# An antibody Fv against a DUF3024 protein

The binder covers a loop on its target, together with neighboring strands and helical residues, a surface that mixes nonpolar side chains with charged ones. The target is a DUF3024 domain-containing protein from Alphaproteobacteria. Nothing here was tested at the bench: the structures and all effects on binding are predictions.

Target sequence: MYDLRMLYDETVARIEAFDDANGGGVGSYKNKGSCHLYLLETEAPIARLKPTGNGDEVRLGYWSHRRKWEDIDDMGGVVMPLDDALEFIANEAIFWTWT

Starting Fv: VH: QVQLQESGPGLVKPSETLSLTCAVSGYPSLSGVVFGWIRQPPGKGLEWIGSIIANGNANYNPSLKSRVTISVDTSKNQFSLKLSSVTAADTAVYYCAGALLFKPGSLNWGQGTLVTVSS VL: QSVLTQPPSVSAAPGQKVTISCSGSSSNVGLSGVSWYQQLPGTAPKKLIYDVKYRPSGIPDRFSGSKSGTSATLGITGLQTGDEADYYCGTTDSNKNLVFGGGTKLEIK

Co-folded model of the target and the binder:
Amino acid sequence: MYDLRMLYDETVARIEAFDDANGGGVGSYKNKGSCHLYLLETEAPIARLKPTGNGDEVRLGYWSHRRKWEDIDDMGGVVMPLDDALEFIANEAIFWTWT
Amino acid sequence: QVQLQESGPGLVKPSETLSLTCAVSGYPSLSGVVFGWIRQPPGKGLEWIGSIIANGNANYNPSLKSRVTISVDTSKNQFSLKLSSVTAADTAVYYCAGALLFKPGSLNWGQGTLVTVSS
Amino acid sequence: QSVLTQPPSVSAAPGQKVTISCSGSSSNVGLSGVSWYQQLPGTAPKKLIYDVKYRPSGIPDRFSGSKSGTSATLGITGLQTGDEADYYCGTTDSNKNLVFGGGTKLEIK
Repeated sequence: MYDLRMLYDETVARIEAFDDANGGGVGSYKNKGSCHLYLLETEAPIARLKPTGNGDEVRLGYWSHRRKWEDIDDMGGVVMPLDDALEFIANEAIFWTWT
Repeated sequence: QVQLQESGPGLVKPSETLSLTCAVSGYPSLSGVVFGWIRQPPGKGLEWIGSIIANGNANYNPSLKSRVTISVDTSKNQFSLKLSSVTAADTAVYYCAGALLFKPGSLNWGQGTLVTVSS
Repeated sequence: QSVLTQPPSVSAAPGQKVTISCSGSSSNVGLSGVSWYQQLPGTAPKKLIYDVKYRPSGIPDRFSGSKSGTSATLGITGLQTGDEADYYCGTTDSNKNLVFGGGTKLEIK
């Protein structure tokens, strides 16, 4: 008998809660330890959130015109706590380019 | 044309705080820029100090993190460095720098300013 | 000690070619893209190469970059006296810190 909490990812749950509070429509999935955000309606990529291993800090990535996930700066990467990252993604037009 | 210009005292006494400002112009919007400080002791290599984005989120070199604060004031088109408890080992040319988020290869450097830590 | 290892100096004659190595580890060069910076005497550094092999606008194609495992290489062909400078590699480590090599002085003789 599996514990249902083993199927429940806290990071995914926080992303879903943020999305629900902001109108919905964003899906997420994990791949190789990173969370990937996408638009449910079109499946367009939005952002990649890569845990740093330090608390809830994540490194942000975006889907580029080169059709790959890229880090968003040349100076050590943009790293911030998860809730700050979600606010940043919500307010930066580049993450919505493919939607 | 993007321009970054460091300013501040060129001489700082040991144990005091080194304080520099970088004036920024030529970016369409500062919300899309990451700002940073890099230093270079005379005759030596480059050392990243830290970076900050317009919303105030900053990352610091772990070897300096306990002594360093980087701040940004978007209303003045400026960002700053404070390095506390300086010693002679903090003597260096200090560069400010800026890069556009999402534009690889867009890094621009200021001309640098020498800060000497001496009695 | 710099995190990334570069030779202290290299030299060559005008028109020749050189390579400059940058040796790191699986937690930096082996993980992330590598950038190269040129610092002419008395000036600020400028980016020559980003993400291993790409040149910013205005950088001539005689500058090239590559990576194998935990080692990166800057190549310069058709050397000119104006190429005399210090060259630094840089990359992001697994803790998202920007780290640099110790620098390589290129002498044109």

Residues are numbered sequentially along each chain, not by an antibody scheme. Each step modifies the incumbent, the best design so far, and is compared with it.

## The heavy-chain loops

Step 1 puts isoleucine in place of heavy-chain Phe35 and phenylalanine in place of heavy-chain Gly36. Both original residues only graze target Met75. The pair is predicted to destabilize the complex and is dropped. No reliable pose emerges; a ring may not fit where glycine sat, though neither replacement is tested alone.

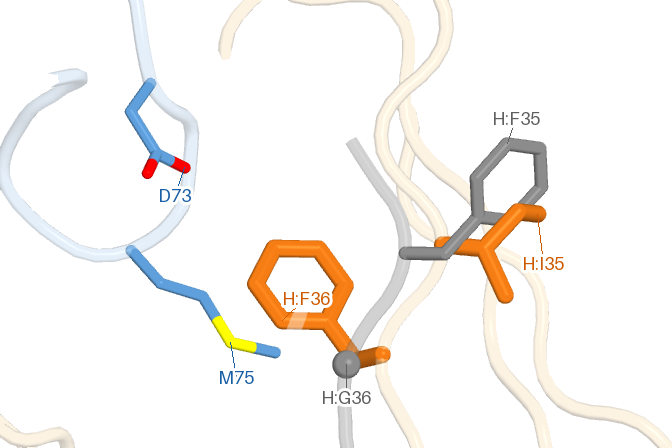
Heavy-chain Ile35 and Phe36 near target Asp73 and Met75, with old side chains gray, new ones orange and target residues blue. Each close-up shows one of several predicted models, with close polar atoms joined by dashes; the text counts only contacts that most of the models share.

Step 2 tries leucine in place of heavy-chain Asn57, which rests on target Met80, and aspartate in place of heavy-chain Asn59, which hydrogen-bonds to the backbone of target Gly77. Predicted binding is reduced, so the starting design stays. The pose is uncertain, but aspartate lacks asparagine's side-chain hydrogen-bond donor, which may matter here.

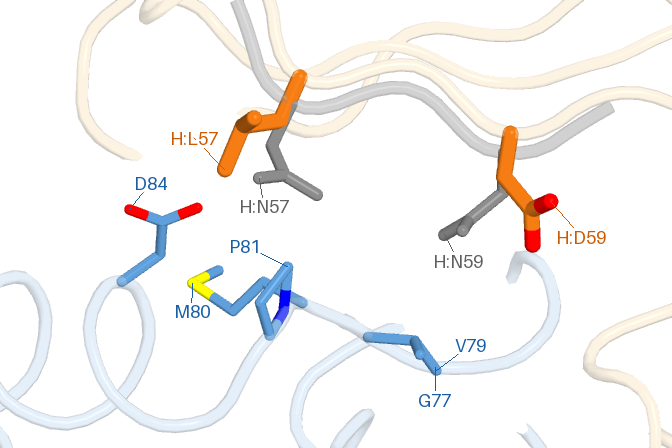
Heavy-chain Leu57 and Asp59 near target Gly77 and Met80.

Step 3 again uses leucine in place of heavy-chain Asn57, beside target Met80, now with phenylalanine in place of heavy-chain Leu101, which touches target Ile72. This design is far superior by the score and becomes the incumbent. Leu57 keeps the Met80 contact, while Phe101 spans target Ile72, Val78 and Phe88, although neighboring heavy-chain Phe102 lets go of Ile72. The ring probably covers this nonpolar patch more fully, but the two replacements share the credit. Leucine's presence here also points to Asp59 as the likelier problem in step 2.

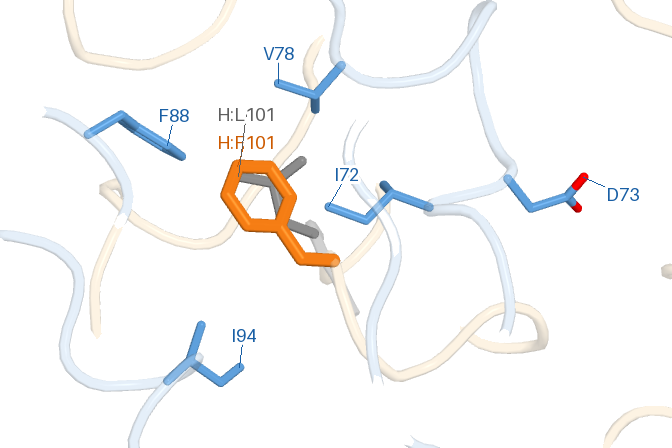
Heavy-chain Phe101 in place of leucine, with target Ile72, Val78 and Phe88.

## The charged edge

Step 4 places aspartate in place of light-chain Tyr50, a framework residue in faint contact with target Arg66 and Asp73. The replacement is computed to be unfavorable and is discarded. Asp50 forms a salt bridge with Arg66, but light-chain Asp51 loses its own, and the new charge lies near target Glu70 and Asp74. The binder seems to trade one bridge for another while adding repulsion.

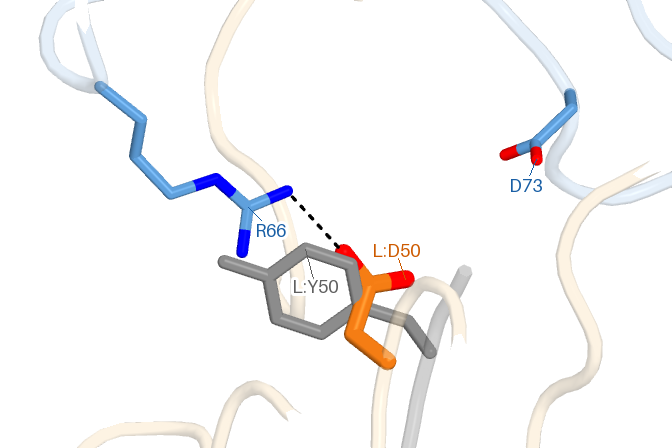
Light-chain Asp50 in place of tyrosine, with target Arg66 and Asp73.

## Where both chains meet the target loop

Step 5 combines lysine in place of heavy-chain Phe101, on target Ile72, Val78 and Phe88, with leucine in place of light-chain Thr92, on target Gly76. Predicted binding is sharply reduced, and both are dropped. There is no dependable pose to inspect, though burying a charge in a nonpolar patch is a plausible cost.

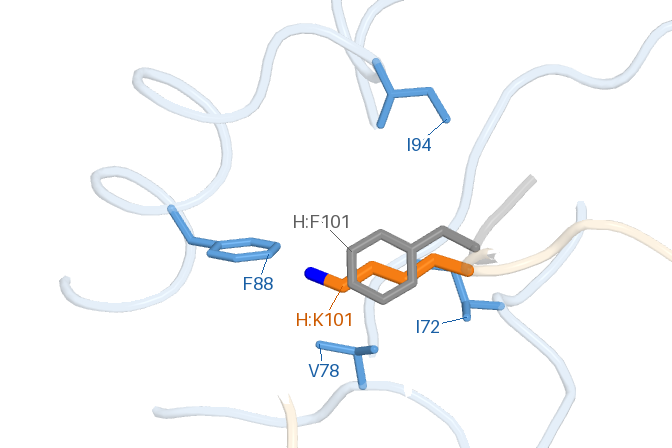
Heavy-chain Lys101, laid onto the earlier design's pose, with target Ile72, Val78 and Phe88.

Step 6 introduces tryptophan in place of heavy-chain Val34, which lies against target Met75, and methionine in place of light-chain Lys96, which touches target Val79 and forms a salt bridge with target Glu57. The variant is far inferior by the score and is set aside. It has no trustworthy pose. Tryptophan may crowd the loop, and methionine cannot make the salt bridge; either could be responsible.

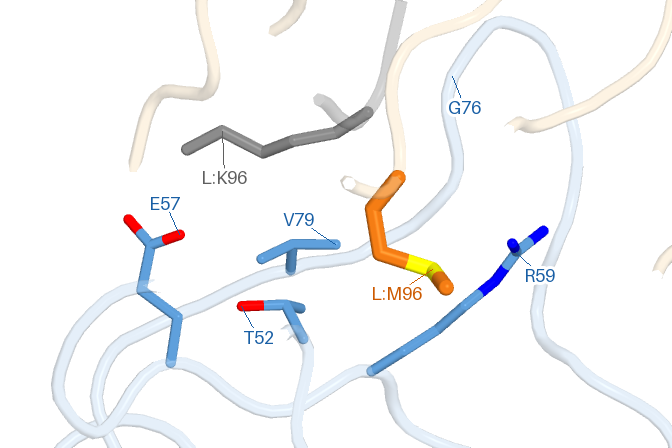
Light-chain Met96 in place of lysine, with target Glu57, Arg59 and Val79.

Step 7 takes lysine in place of heavy-chain Phe101, on the nonpolar patch, with glutamate in place of light-chain Ser94, which just brushes target Thr52. Together they are predicted to destabilize the complex greatly, and the incumbent stands. Again the pose is unresolved. Lys101, shared with step 5, is the natural suspect.

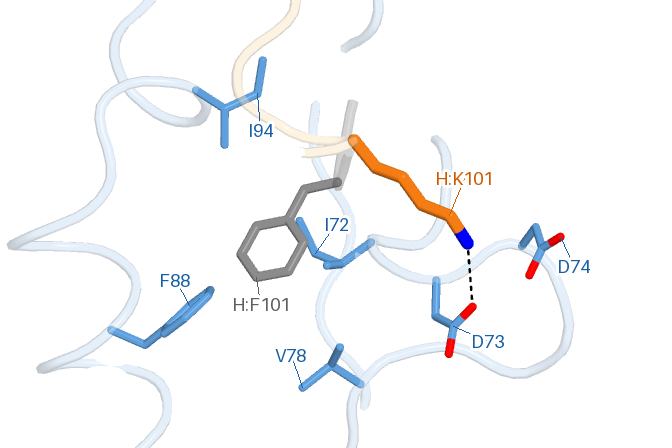
Heavy-chain Lys101 with target Ile72, Val78, Phe88 and Ile94.

Step 8 sets proline in place of heavy-chain Leu100, which has no consistent target contact, and methionine in place of heavy-chain Leu107, which skims target Asp74 and Met75. Predicted binding is improved, and both carry forward. Met107 packs against Met75, while Pro100 still makes no lasting contact. Light-chain Thr92 gains hydrogen bonds to target Asp73, although heavy-chain Ile38 and Ser51 leave Met75 and light-chain Asp51 loses its bridge to target Lys68. Flexible methionine may fit better, and proline may stiffen CDR-H3; the step cannot separate these effects.

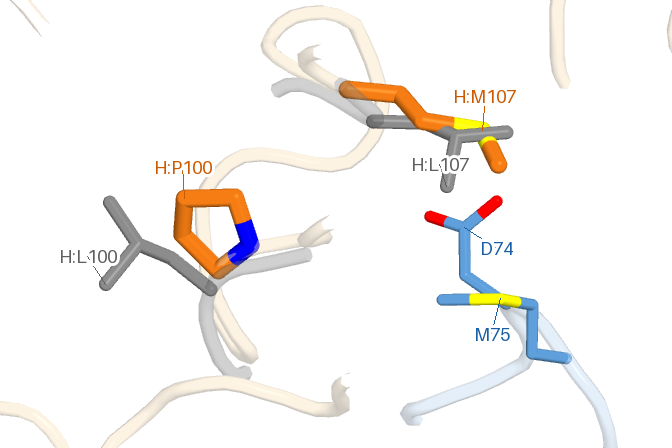
Heavy-chain Pro100 and Met107 in place of leucines, with target Asp74 and Met75.

## The nonpolar patches

Step 9 has glycine in place of heavy-chain Val34, against target Met75, and methionine in place of heavy-chain Phe102, against target Tyr62, Ile94 and Phe95. The pair is computed to be strongly unfavorable and is not kept. Gly34 hardly reaches Met75, and Met102 touches target Ile94 and Thr97 but neither aromatic ring. Lost packing at both sites is the likely cause.

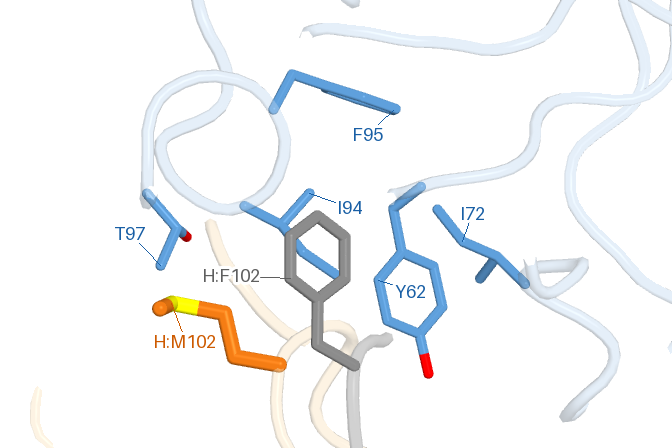
Heavy-chain Met102 in place of phenylalanine, with target Tyr62, Ile94, Phe95 and Thr97.

Step 10 pairs leucine in place of heavy-chain Phe101, on the target's Ile72 patch, with isoleucine in place of light-chain Thr92, which hydrogen-bonds to target Asp73 and touches Gly76. Predicted binding falls steeply, leaving the incumbent in place. No convincing pose results. Leucine presumably covers less of the patch, and isoleucine, though branched like threonine, has no hydroxyl.

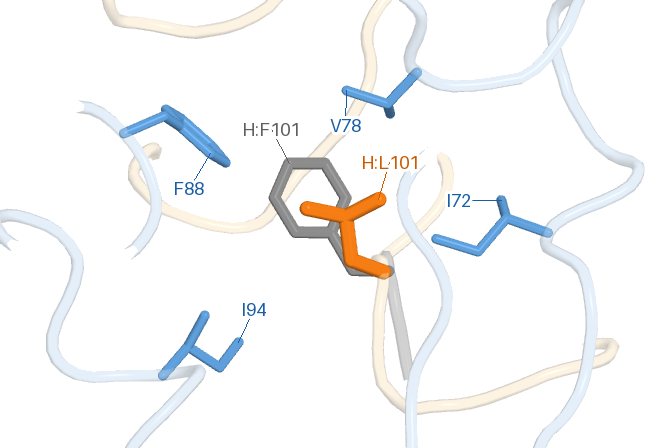
Heavy-chain Leu101 with target Ile72, Val78, Phe88 and Ile94.

## Around target Met75 and Gly76

Step 11 tests tyrosine in place of heavy-chain Phe35, at the fringe of target Met75. It is predicted to stabilize the complex and joins the incumbent. Tyr35 remains just as peripheral. Elsewhere, heavy-chain Phe101 gains contact with target Glu92, while light-chain Thr92 loses its bond to the side chain of target Asp73. The contacts do not explain the gain, which may be indirect.

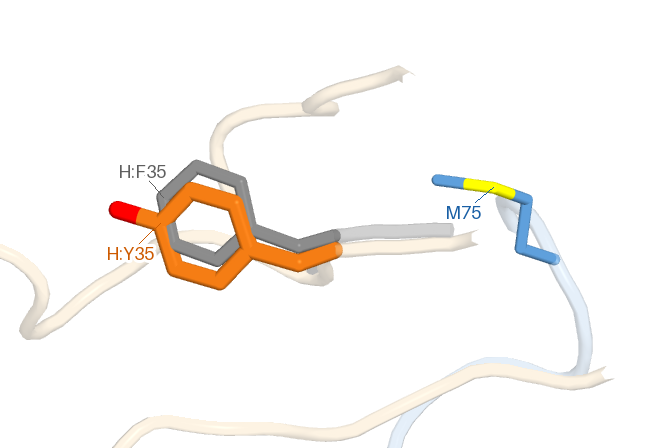
Heavy-chain Tyr35 in place of phenylalanine, with target Met75.

Step 12 puts tyrosine in place of light-chain Thr92, which now hydrogen-bonds to the backbone of target Asp73 and Gly76. The result is far inferior by the score, so threonine stays. Tyr92 lies against target Arg59 and Asp73 and hydrogen-bonds to target Asp71, but the backbone bonds are gone. Its hydroxyl probably sits too far out to replace threonine's.

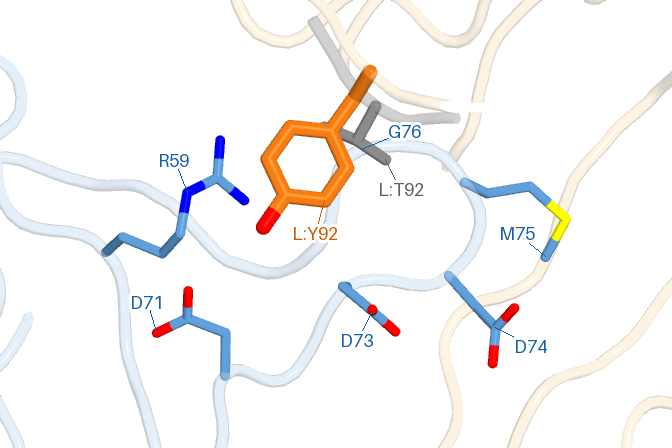
Light-chain Tyr92 with target Arg59, Asp71, Asp73 and Gly76.

Step 13 restores phenylalanine in place of heavy-chain Tyr35, which grazes target Met75, and leucine in place of heavy-chain Met107, which packs against it. The reversal is computed to be highly unfavorable and is dropped. Phe35 has no stable contact, Leu107 only skims the loop, and heavy-chain Ala97 leaves Met75 as heavy-chain Ile38 meets it. Pro100 is still present, so it evidently cannot sustain the earlier gains alone.

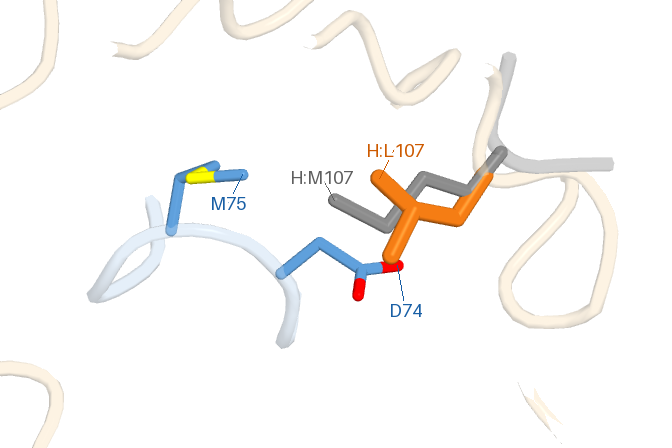
Heavy-chain Leu107 in place of methionine, with target Asp74 and Met75.

Step 14 brings lysine in place of heavy-chain Ser31, in light contact with target Glu92, and tyrosine in place of light-chain Thr92, bonded to the target loop's backbone. Predicted binding is greatly reduced, and neither is kept. Lys31 finds no regular partner, despite the nearby acid. Tyr92 touches target Arg59 and Gly76 without threonine's bonds, and heavy-chain Ile53 and Asn55 leave target Phe88. Given step 12, tyrosine could account for much of the loss.

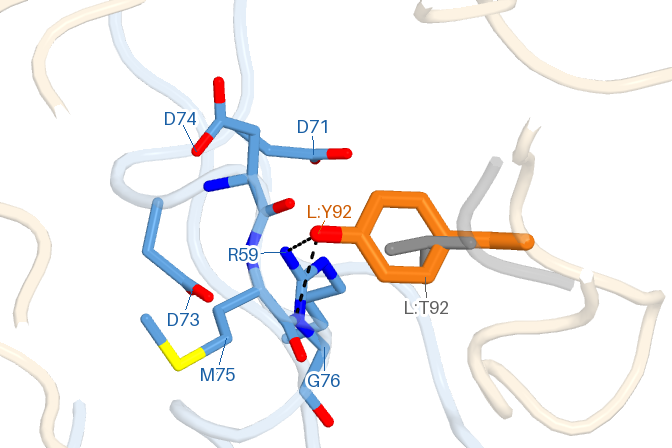
Light-chain Tyr92, with the old binder laid onto the new pose, near target Arg59, Asp73 and Gly76.

Step 15 uses isoleucine in place of heavy-chain Val34 and lysine in place of light-chain Leu98, both packed against target Met75. Predicted binding is essentially unchanged, and the incumbent remains. Ile34 additionally reaches target Gly77 and Val78, and Lys98 keeps Met75 while forming a salt bridge with target Asp74. Heavy-chain Ala97 loses Met75. The cost of stripping water from the charges may offset the added contacts.

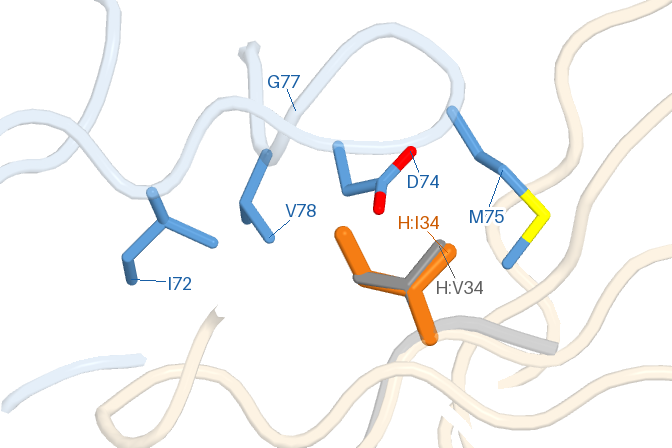
Heavy-chain Ile34 in place of valine, with target Met75, Gly77 and Val78.

Step 16 tries proline in place of heavy-chain Ala97, another neighbor of target Met75. The design is about level by the score and is not adopted. Pro97 keeps that contact, while light-chain Thr92 loses touch with target Gly76. Either small nonpolar residue appears to fit.

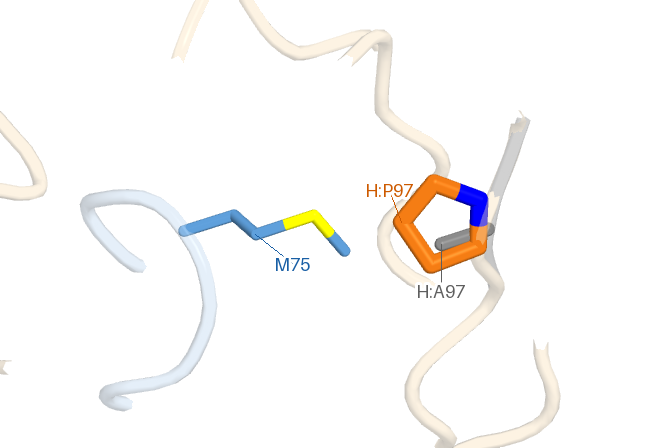
Heavy-chain Pro97 in place of alanine, with target Met75.

Step 17 places leucine in place of light-chain Thr92, the partner of the target's Asp73 and Gly76 backbone. This is predicted to destabilize the complex severely, and it is discarded. Leu92 touches both residues but cannot hydrogen-bond through its side chain, and new contacts between heavy-chain Trp48 and the loop do not compensate. As with tyrosine, losing the short reach of threonine's hydroxyl seems costly.

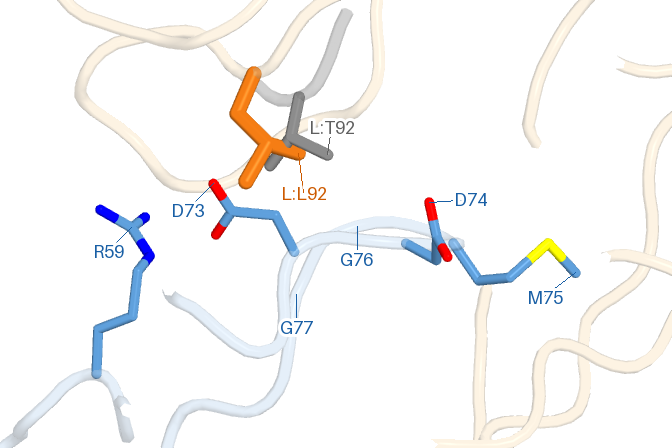
Light-chain Leu92 with target Asp73 and Gly76.

## Between target Ile72 and Phe88

Step 18 tests lysine in place of heavy-chain Phe101, which contacts target Ile72, Val78, Phe88 and Glu92. The replacement is computed to be very unfavorable, and phenylalanine stays. No reliable pose is found. Lysine alone is thus enough for a large loss, probably because the site is too nonpolar for a charge, even with Glu92 nearby.

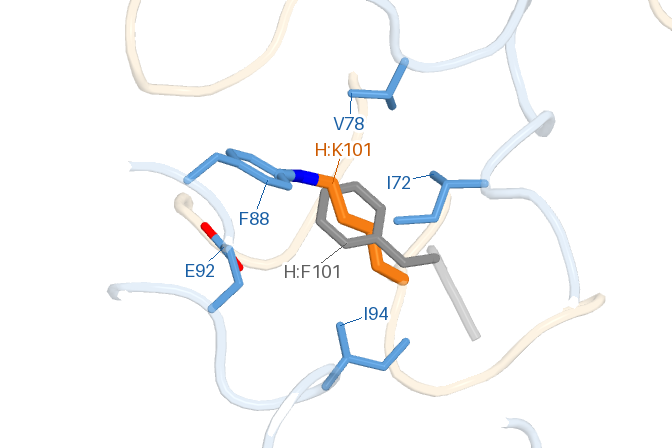
Heavy-chain Lys101 with target Ile72, Val78, Phe88 and Glu92.

## What the target wants

The best design is that of step 11, with heavy-chain Tyr35, Leu57, Pro100, Phe101 and Met107 and the original light chain. It is far superior to the start by the score, and its interface is modelled with confidence.

Final Fv: VH: QVQLQESGPGLVKPSETLSLTCAVSGYPSLSGVVYGWIRQPPGKGLEWIGSIIANGLANYNPSLKSRVTISVDTSKNQFSLKLSSVTAADTAVYYCAGAPFFKPGSMNWGQGTLVTVSS VL: QSVLTQPPSVSAAPGQKVTISCSGSSSNVGLSGVSWYQQLPGTAPKKLIYDVKYRPSGIPDRFSGSKSGTSATLGITGLQTGDEADYYCGTTDSNKNLVFGGGTKLEIK

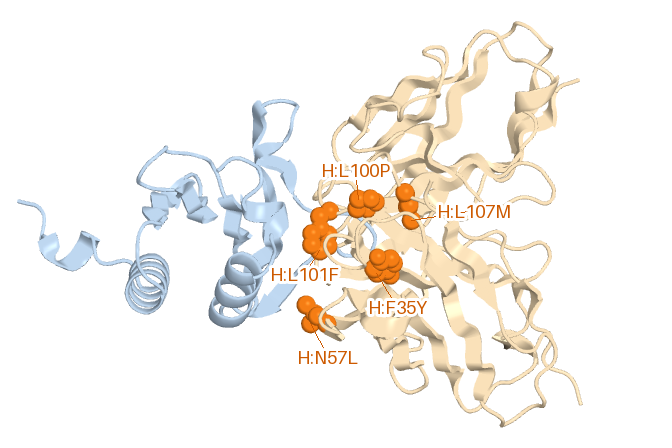
The final complex, with the target pale blue, the binder pale orange and side chains that differ from the start as orange spheres.

The predictions favor aromatic rings at heavy-chain 101, against target Ile72, Val78 and Phe88, and at heavy-chain 102, against target Tyr62, Ile94 and Phe95, though the latter was only changed in a pair. Around target Met75 they favor nonpolar packing from heavy-chain Met107, a mid-sized residue at heavy-chain 34 and a small one at 97. Heavy-chain Tyr35 helps for unclear reasons, while the individual worth of Leu57 and Pro100 is unsettled.

On the light chain, they favor the small, hydrogen-bonding Thr92 against the backbone of target Asp73 and Gly76. The best design also retains salt bridges from light-chain Lys47, Asp51 and Lys96 to target Asp74, Arg66 and Glu57, respectively.

The predictions argue against lysine at heavy-chain 101, larger side chains at light-chain 92 and an extra acid at light-chain 50. Variants with bulk at heavy-chain 34 or 36, glycine at 34 or aspartate at 59 also fare poorly, though each carries a second replacement.